Nanobody mutations at the surface of ribosomal protein uL18

The target was bacterial uL18, a protein of the large ribosomal subunit, and the binder was a nanobody.

Target sequence: MSKVSRRESTQKRHARIRRRVSGTSERPRLAVFRSNQHIYVQLIDDVAQHTIASASTVDPEVKDKIESGANCAAASEVGKLIAQRAKAKGIEQVVFDRGGNLYHGRVQTLADAAREAGLNF

Starting nanobody: DVQLVESGGGLVNPGGSLRLSCAASGRTSSIALNGWFRQAPGKEREFVVAILRDGSTLDAVSLEGRFTISRDNAKNTVYLQINSLRPEDTAVYYCASLKSFGFDTFIFVSSYDYWGQGTLVTVSS

The site lay across the target's beta strands and neighbouring loops, a surface mixing aromatic, aliphatic, polar and charged side chains. All structures and binding outcomes here were computed, and none was measured in the laboratory. Residues are numbered sequentially along each chain, without an antibody numbering scheme. Each variant was made from the best design so far, called the reference. The first reference was the starting nanobody, which the model could not place reliably on the target.

1. The variant with Thr57 to Ser and Asp59 to Val in CDR2, and Phe108 to Leu in CDR3, was predicted to bind the target worse. It removed a negative charge and an aromatic ring, but neither design had a dependable pose, so contacts could not explain the decline.

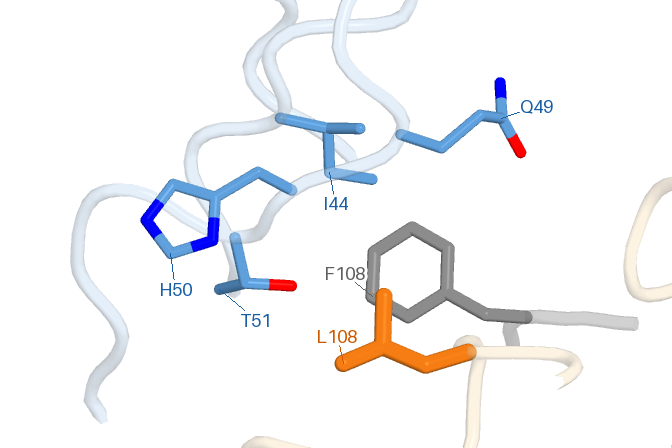
Phe108 to Leu near target Ile44, Gln49, His50 and Thr51, with the old side chain gray, the new one orange and target residues blue. Dashes in these pictures mark polar contacts in a single prediction; the discussion ignores those that don't recur across predictions.

2. With Leu58 to Asp and Asp59 to Tyr in CDR2, and Phe103 to Leu in CDR3, predicted binding suffered. The negative charge moved one position along, displacing a hydrophobic side chain. Again no trustworthy placement emerged, and the starting nanobody remained the reference.

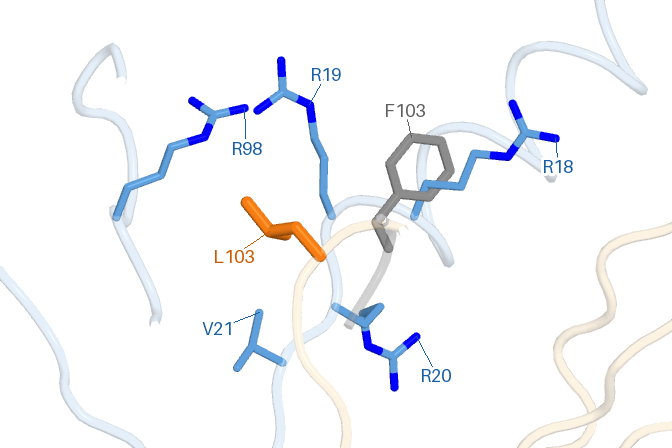
Phe103 to Leu near target Arg18, Arg19 and Arg20, with the old binder overlaid on the new pose.

3. With Thr57 to Ser, Asp59 to Glu and Phe103 to Pro, the modelled grip on the target was tighter than before, and a definite pose appeared. Glu59 lay against target Arg34, forming both a salt bridge and a hydrogen bond between backbones. Glutamate reaches one carbon farther than aspartate, which may have let the charges meet. Pro103 made a backbone hydrogen bond to target Gln42, while Ser57 only grazed target Arg34 and Ser35. The credit could not be divided, and all three mutations entered the new reference.

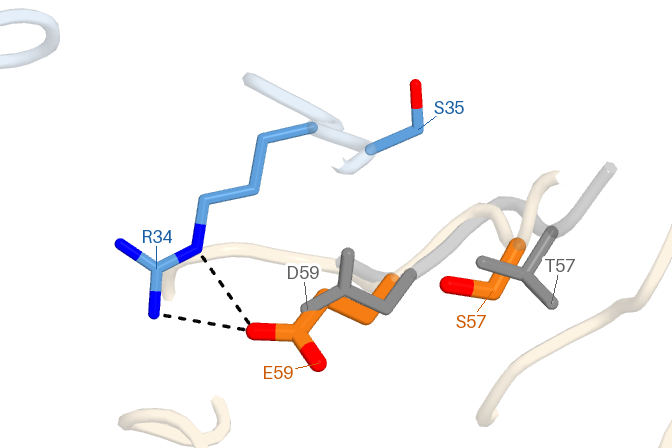
Asp59 to Glu and Thr57 to Ser beside target Arg34 and Ser35.

4. With Leu58 to Glu, Glu59 to Gln, Pro103 to Thr and, also in CDR3, Ile107 to Met, predicted affinity trailed far behind the reference, and the pose dissolved. Leu58 had rested on target Tyr40, and Ile107 on target Phe33 and Ile44. Putting a charge against the tyrosine and neutralizing the partner of Arg34 were both plausible costs.

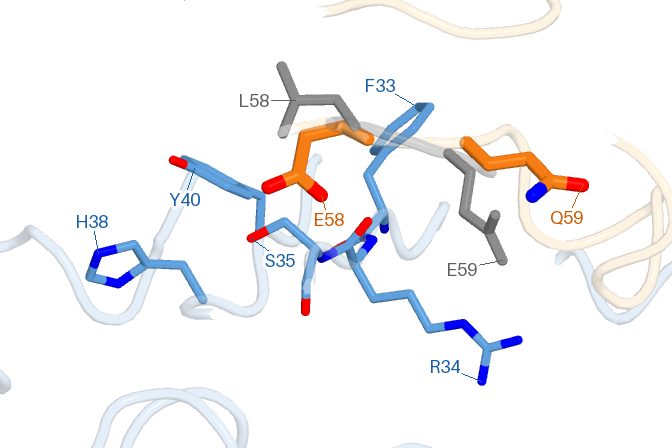
Leu58 to Glu and Glu59 to Gln near target Arg34 and Tyr40, overlaid on the earlier pose.

5. According to the structural model, Ser57 to Ile, with Asp104 to Leu and Phe108 to Asn in CDR3, left binding about the same. Asp104 had packed and hydrogen-bonded against target Thr51, and Phe108 had covered target Ile44, Gln49 and His50. All three new side chains made only glancing contacts. Elsewhere, the binder's Phe106, Ile107 and framework Glu44 gained packing on target Tyr40, Gln42 and Gln49 respectively, perhaps offsetting the losses. The reference stayed.

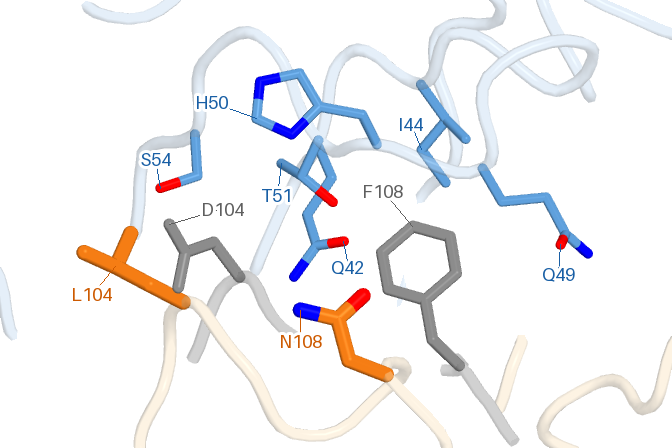
Phe108 to Asn and Asp104 to Leu near target Ile44, Gln49, His50 and Thr51.

6. The variant with Glu59 to Arg, Asp104 to Glu, Phe106 to Trp and Phe108 to Ile was expected to bind worse, and had no reliable pose. Arginine put a positive charge where target Arg34 had found a negative one. Tryptophan also enlarged the CDR3 ring that had rested on target Phe33. Either could have contributed.

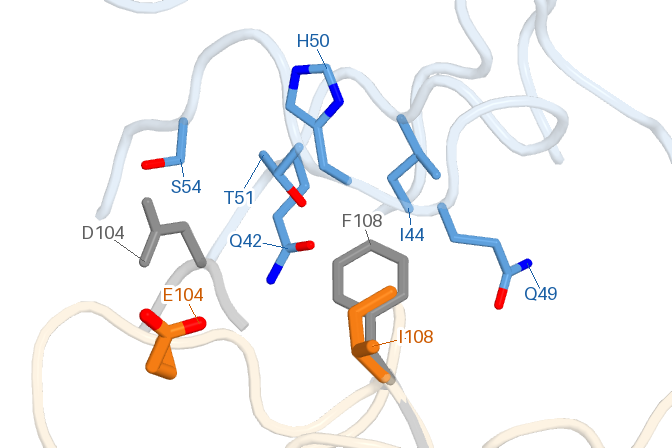
Phe108 to Ile and Asp104 to Glu near target Gln42, Ile44 and Thr51, overlaid on the earlier pose.

7. With Leu52 to Phe in CDR2, Phe106 to Thr and Ile107 to Leu, computed binding fell sharply and the placement became uncertain. Leu52 had made no consistent contact, whereas Phe106 and Ile107 had both leaned on target Phe33. A small, polar threonine would probably cover that ring poorly.

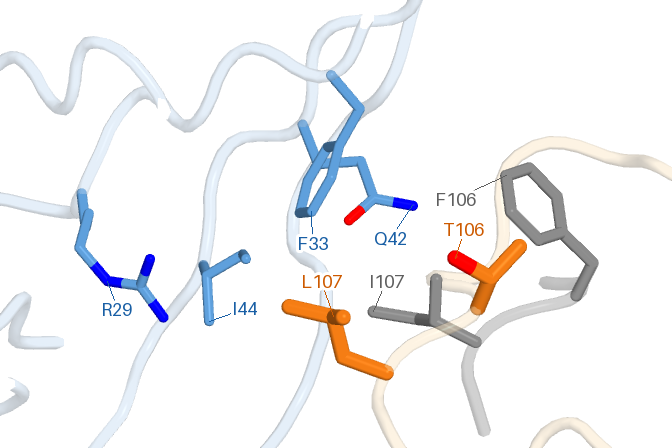
Ile107 to Leu and Phe106 to Thr near target Phe33, Gln42 and Ile44.

8. With Leu33 to Met in CDR1, Ile107 to Pro and Phe108 to Ile, the predicted grip was tighter. Position 33 had no lasting target contact before or after. Pro107 kept the packing on target Phe33 and exchanged Ile44 for Gln42, while Ile108 retained only Gln49 of its predecessor's partners. Pro103 gained target Val58 and Phe106 gained target Tyr40, though Asp104 stopped packing on Thr51. Proline restricts the backbone, so the loop may have settled into a better-fitting shape. All three mutations were carried forward.

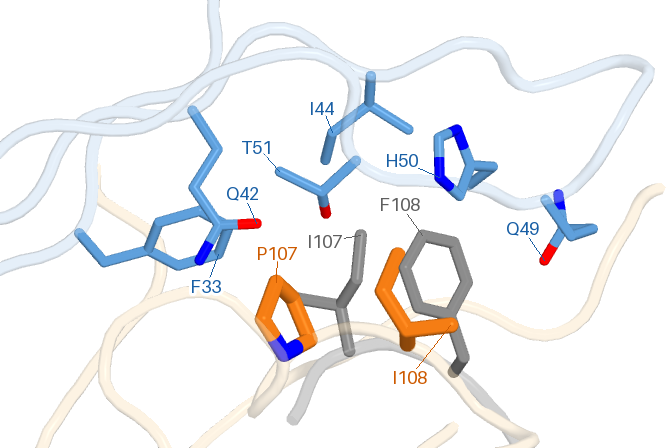
Phe108 to Ile and Ile107 to Pro near target Phe33, Gln42, Ile44 and Gln49.

9. The modelled affinity conferred by Leu58 to Ile exceeded that of the reference. Both side chains packed on target Tyr40, so the contacts alone did not explain the gain. Isoleucine branches closer to the backbone and may have suited the ring or the local chain shape better. This single mutation was kept.

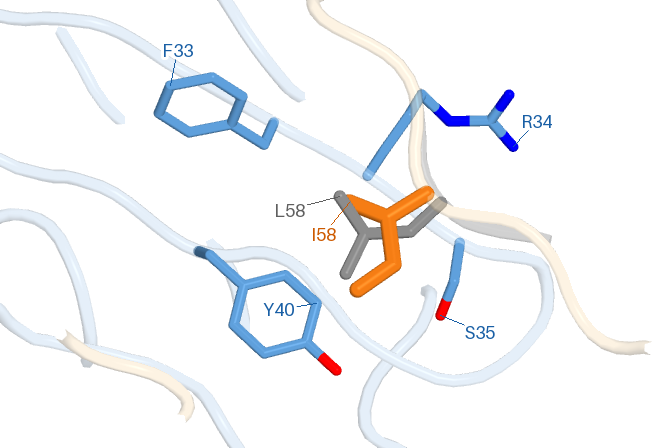
Leu58 to Ile near target Phe33, Arg34 and Tyr40.

10. According to the model, Glu59 to Tyr, Asp104 to Asn and Phe106 to Tyr greatly decreased binding, leaving no settled pose. Tyr59 could not replace the salt bridge to target Arg34, and Tyr106 added a hydroxyl to the ring packed against target Phe33 and Tyr40. Asp104's backbone hydrogen bond to target Gln42 was, in principle, still open to asparagine.

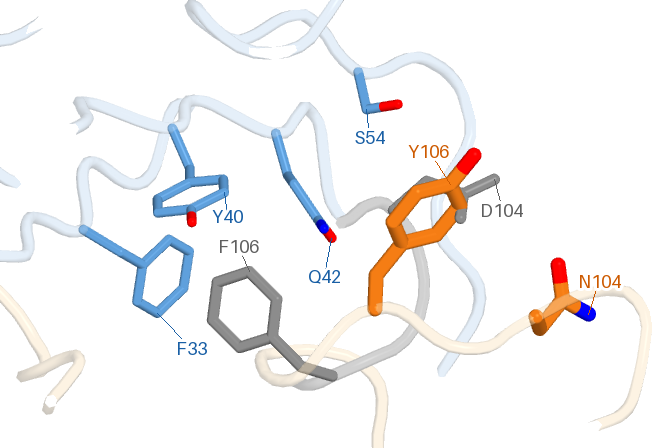
Phe106 to Tyr and Asp104 to Asn near target Phe33, Tyr40 and Gln42, overlaid on the earlier pose.

11. The variant with Pro103 to Leu, Phe106 to Leu and Pro107 to Val was predicted to bind far worse, and could not be placed with confidence. The original trio had covered target Phe33, Tyr40, Gln42 and Val58. All the replacements were hydrophobic, suggesting that this patch needed shape or loop stiffness as well as nonpolar surface.

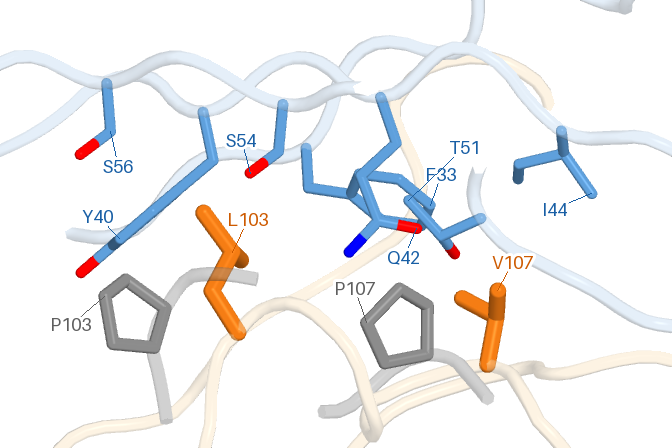
Pro103 to Leu and Pro107 to Val near target Phe33, Tyr40 and Gln42.

12. With Ser57 to Asp, plus Phe101 to Leu and Ser110 to Ala in CDR3, predicted binding suffered badly and the pose was lost. Ser57 had only brushed target Arg34 to Asn36, and Ser110 target Gln49. Phe101 had packed on target Tyr40, making the loss of its ring one possible cause.

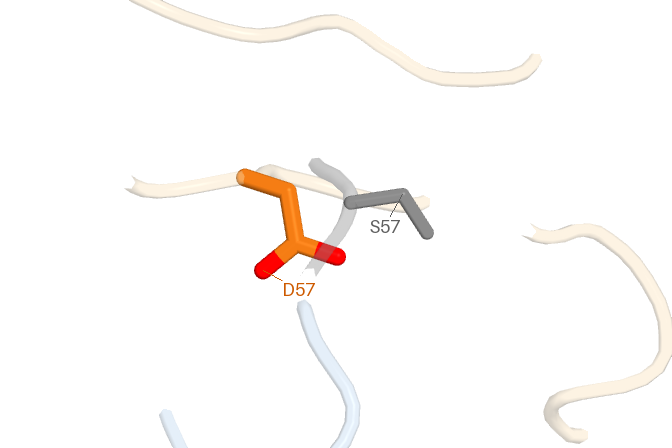
Ser57 to Asp, with no target residue close enough to be drawn.

13. With Ser57 to Thr, Ile58 to Leu and Pro103 to Phe, the computed grip was much looser, although a pose survived. Thr57 stayed peripheral, Leu58 still met target Tyr40, and Phe103 kept proline's contacts with target Tyr40, Val58 and Gln42. However, Phe101 and Phe106 both left Tyr40, and Asp104 lost its bond to Gln42. Ile108 picked up target Gln49, but framework Glu44 came near the like-charged target Asp46. The bulkier Phe103 may have displaced its neighbours, adding to the cost of undoing Ile58.

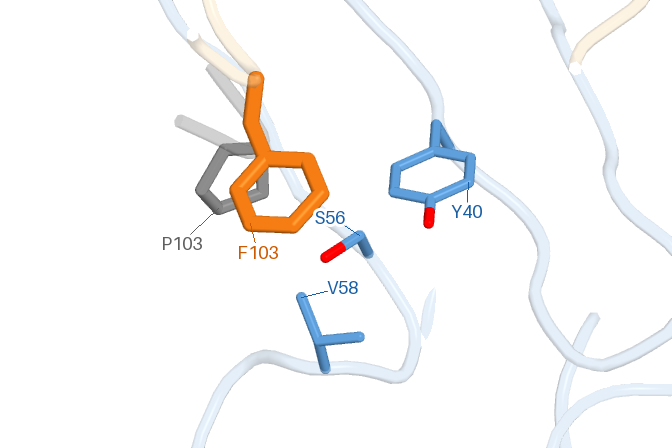
Pro103 to Phe near target Tyr40, Ser56 and Val58.

14. The predicted affinity conferred by Ile108 to Thr fell far short of the reference, with no dependable pose. In this reference, Ile108 had packed on target Thr51, and threonine offered less nonpolar surface. Polar asparagine had been tolerated here in variant 5, so any need for that surface probably depended on the surrounding loop.

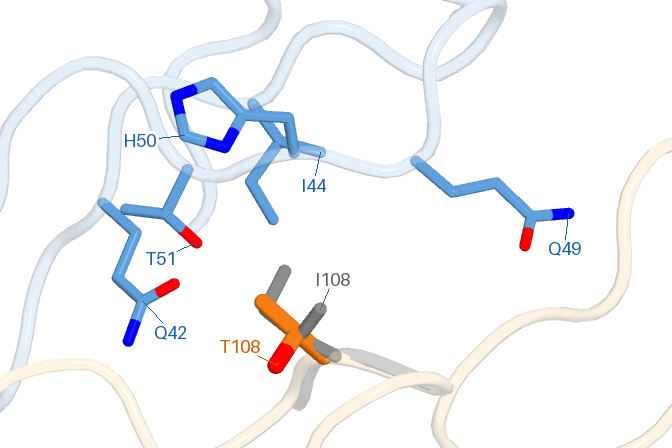
Ile108 to Thr near target Ile44, Gln49 and Thr51, overlaid on the earlier pose.

15. In the model, Ser57 to Asn, Phe106 to Met, Pro107 to Leu and Ser110 to Tyr decreased binding steeply and unsettled the pose. The two serines had been marginal to the interface. Phe106 and Pro107 had both rested on target Phe33, and their more flexible replacements may have fitted it poorly.

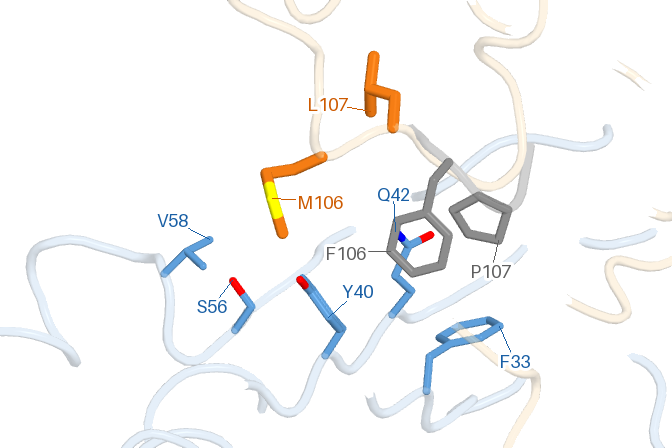
Phe106 to Met and Pro107 to Leu near target Phe33, Tyr40 and Gln42, overlaid on the earlier pose.

16. The variant with Phe106 to Tyr, Pro107 to Gln, Val109 to Asn and Ser110 to Thr, all in CDR3, was expected to bind much worse, and lacked a reliable placement. Val109 and Ser110 had merely skimmed target Gln49. The likelier cost was bringing polar groups onto target Phe33 while giving up proline's constraint.

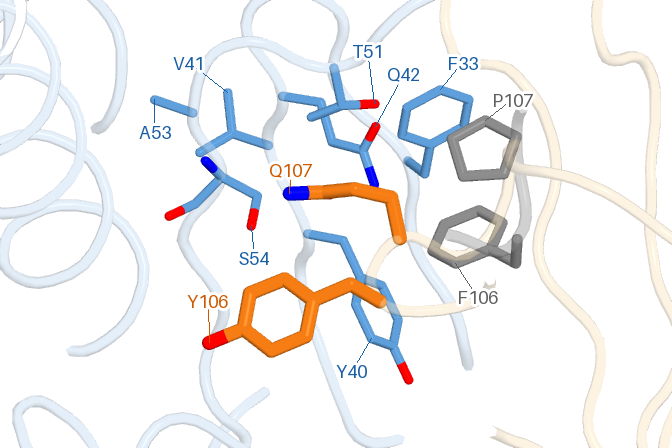
Phe106 to Tyr and Pro107 to Gln near target Phe33, Tyr40 and Gln42, overlaid on the earlier pose.

17. With Ser57 to Thr, plus Leu98 to Ala, Ser100 to Thr and Gly102 to Asn in CDR3, predicted binding improved greatly. Thr57 grazed the same target residues as serine, and the other three positions had no steady target contact before or after. Yet Asp104 gained packing and a hydrogen bond with target Ser54, and Ile108 packed on target Gln49. The mutations may have acted indirectly by reshaping CDR3, though none was tested alone. All four were kept.

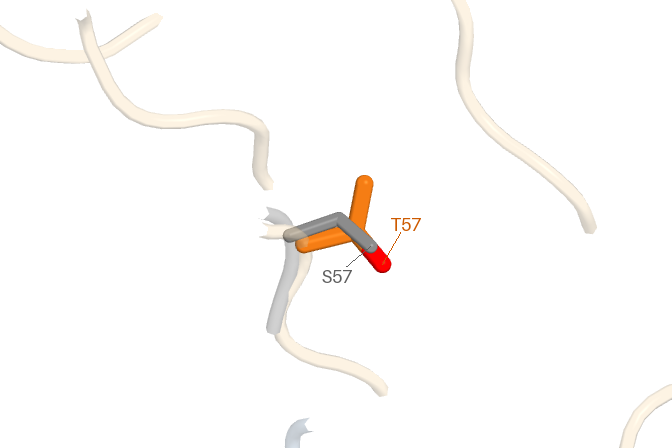
Ser57 to Thr, with no target residue near enough to be shown.

Variant 17 was the best design overall, with a confidently modelled interface and far better predicted binding than the start.

Final nanobody: DVQLVESGGGLVNPGGSLRLSCAASGRTSSIAMNGWFRQAPGKEREFVVAILRDGSTIEAVSLEGRFTISRDNAKNTVYLQINSLRPEDTAVYYCASAKTFNPDTFPIVSSYDYWGQGTLVTVSS

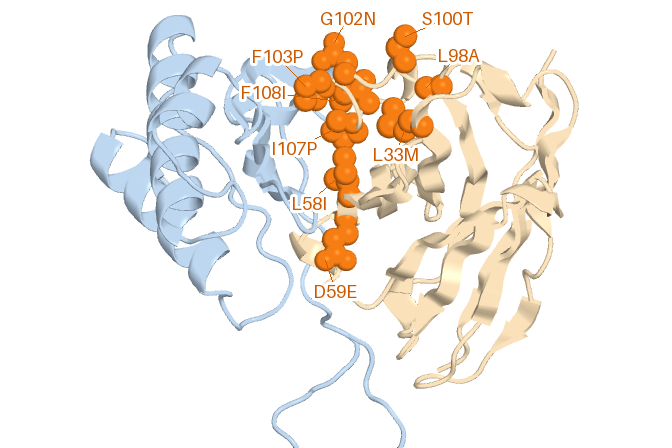
The final complex, with the target pale blue, the binder pale orange and side chains that differ from the start as orange spheres.

The predictions favored a binder that covered target Phe33 and Tyr40 with well-fitting nonpolar side chains: isoleucine at 58, phenylalanines at 101 and 106, and prolines at 103 and 107. They also favored glutamate at 59 to pair with target Arg34, and isoleucine at 108, which finally lay against target Gln49 and His50. Asp104 added hydrogen bonds to target Gln42 and Ser54, and Ala98, Thr100 and Asn102 may have supported the loop from behind.

The unchanged framework carried part of the interface too. Its Glu46 formed a salt bridge with target Arg20, Phe47 and Ala60 packed on target Phe33, and Val61 made a backbone hydrogen bond with target Val32.

The predictions argued against removing or reversing the charge of Glu59, replacing Phe106, giving up either proline, or putting threonine at 108. Only the preferences at 58 and 108 were tested by single mutations, so the rest remained inferences from combined changes.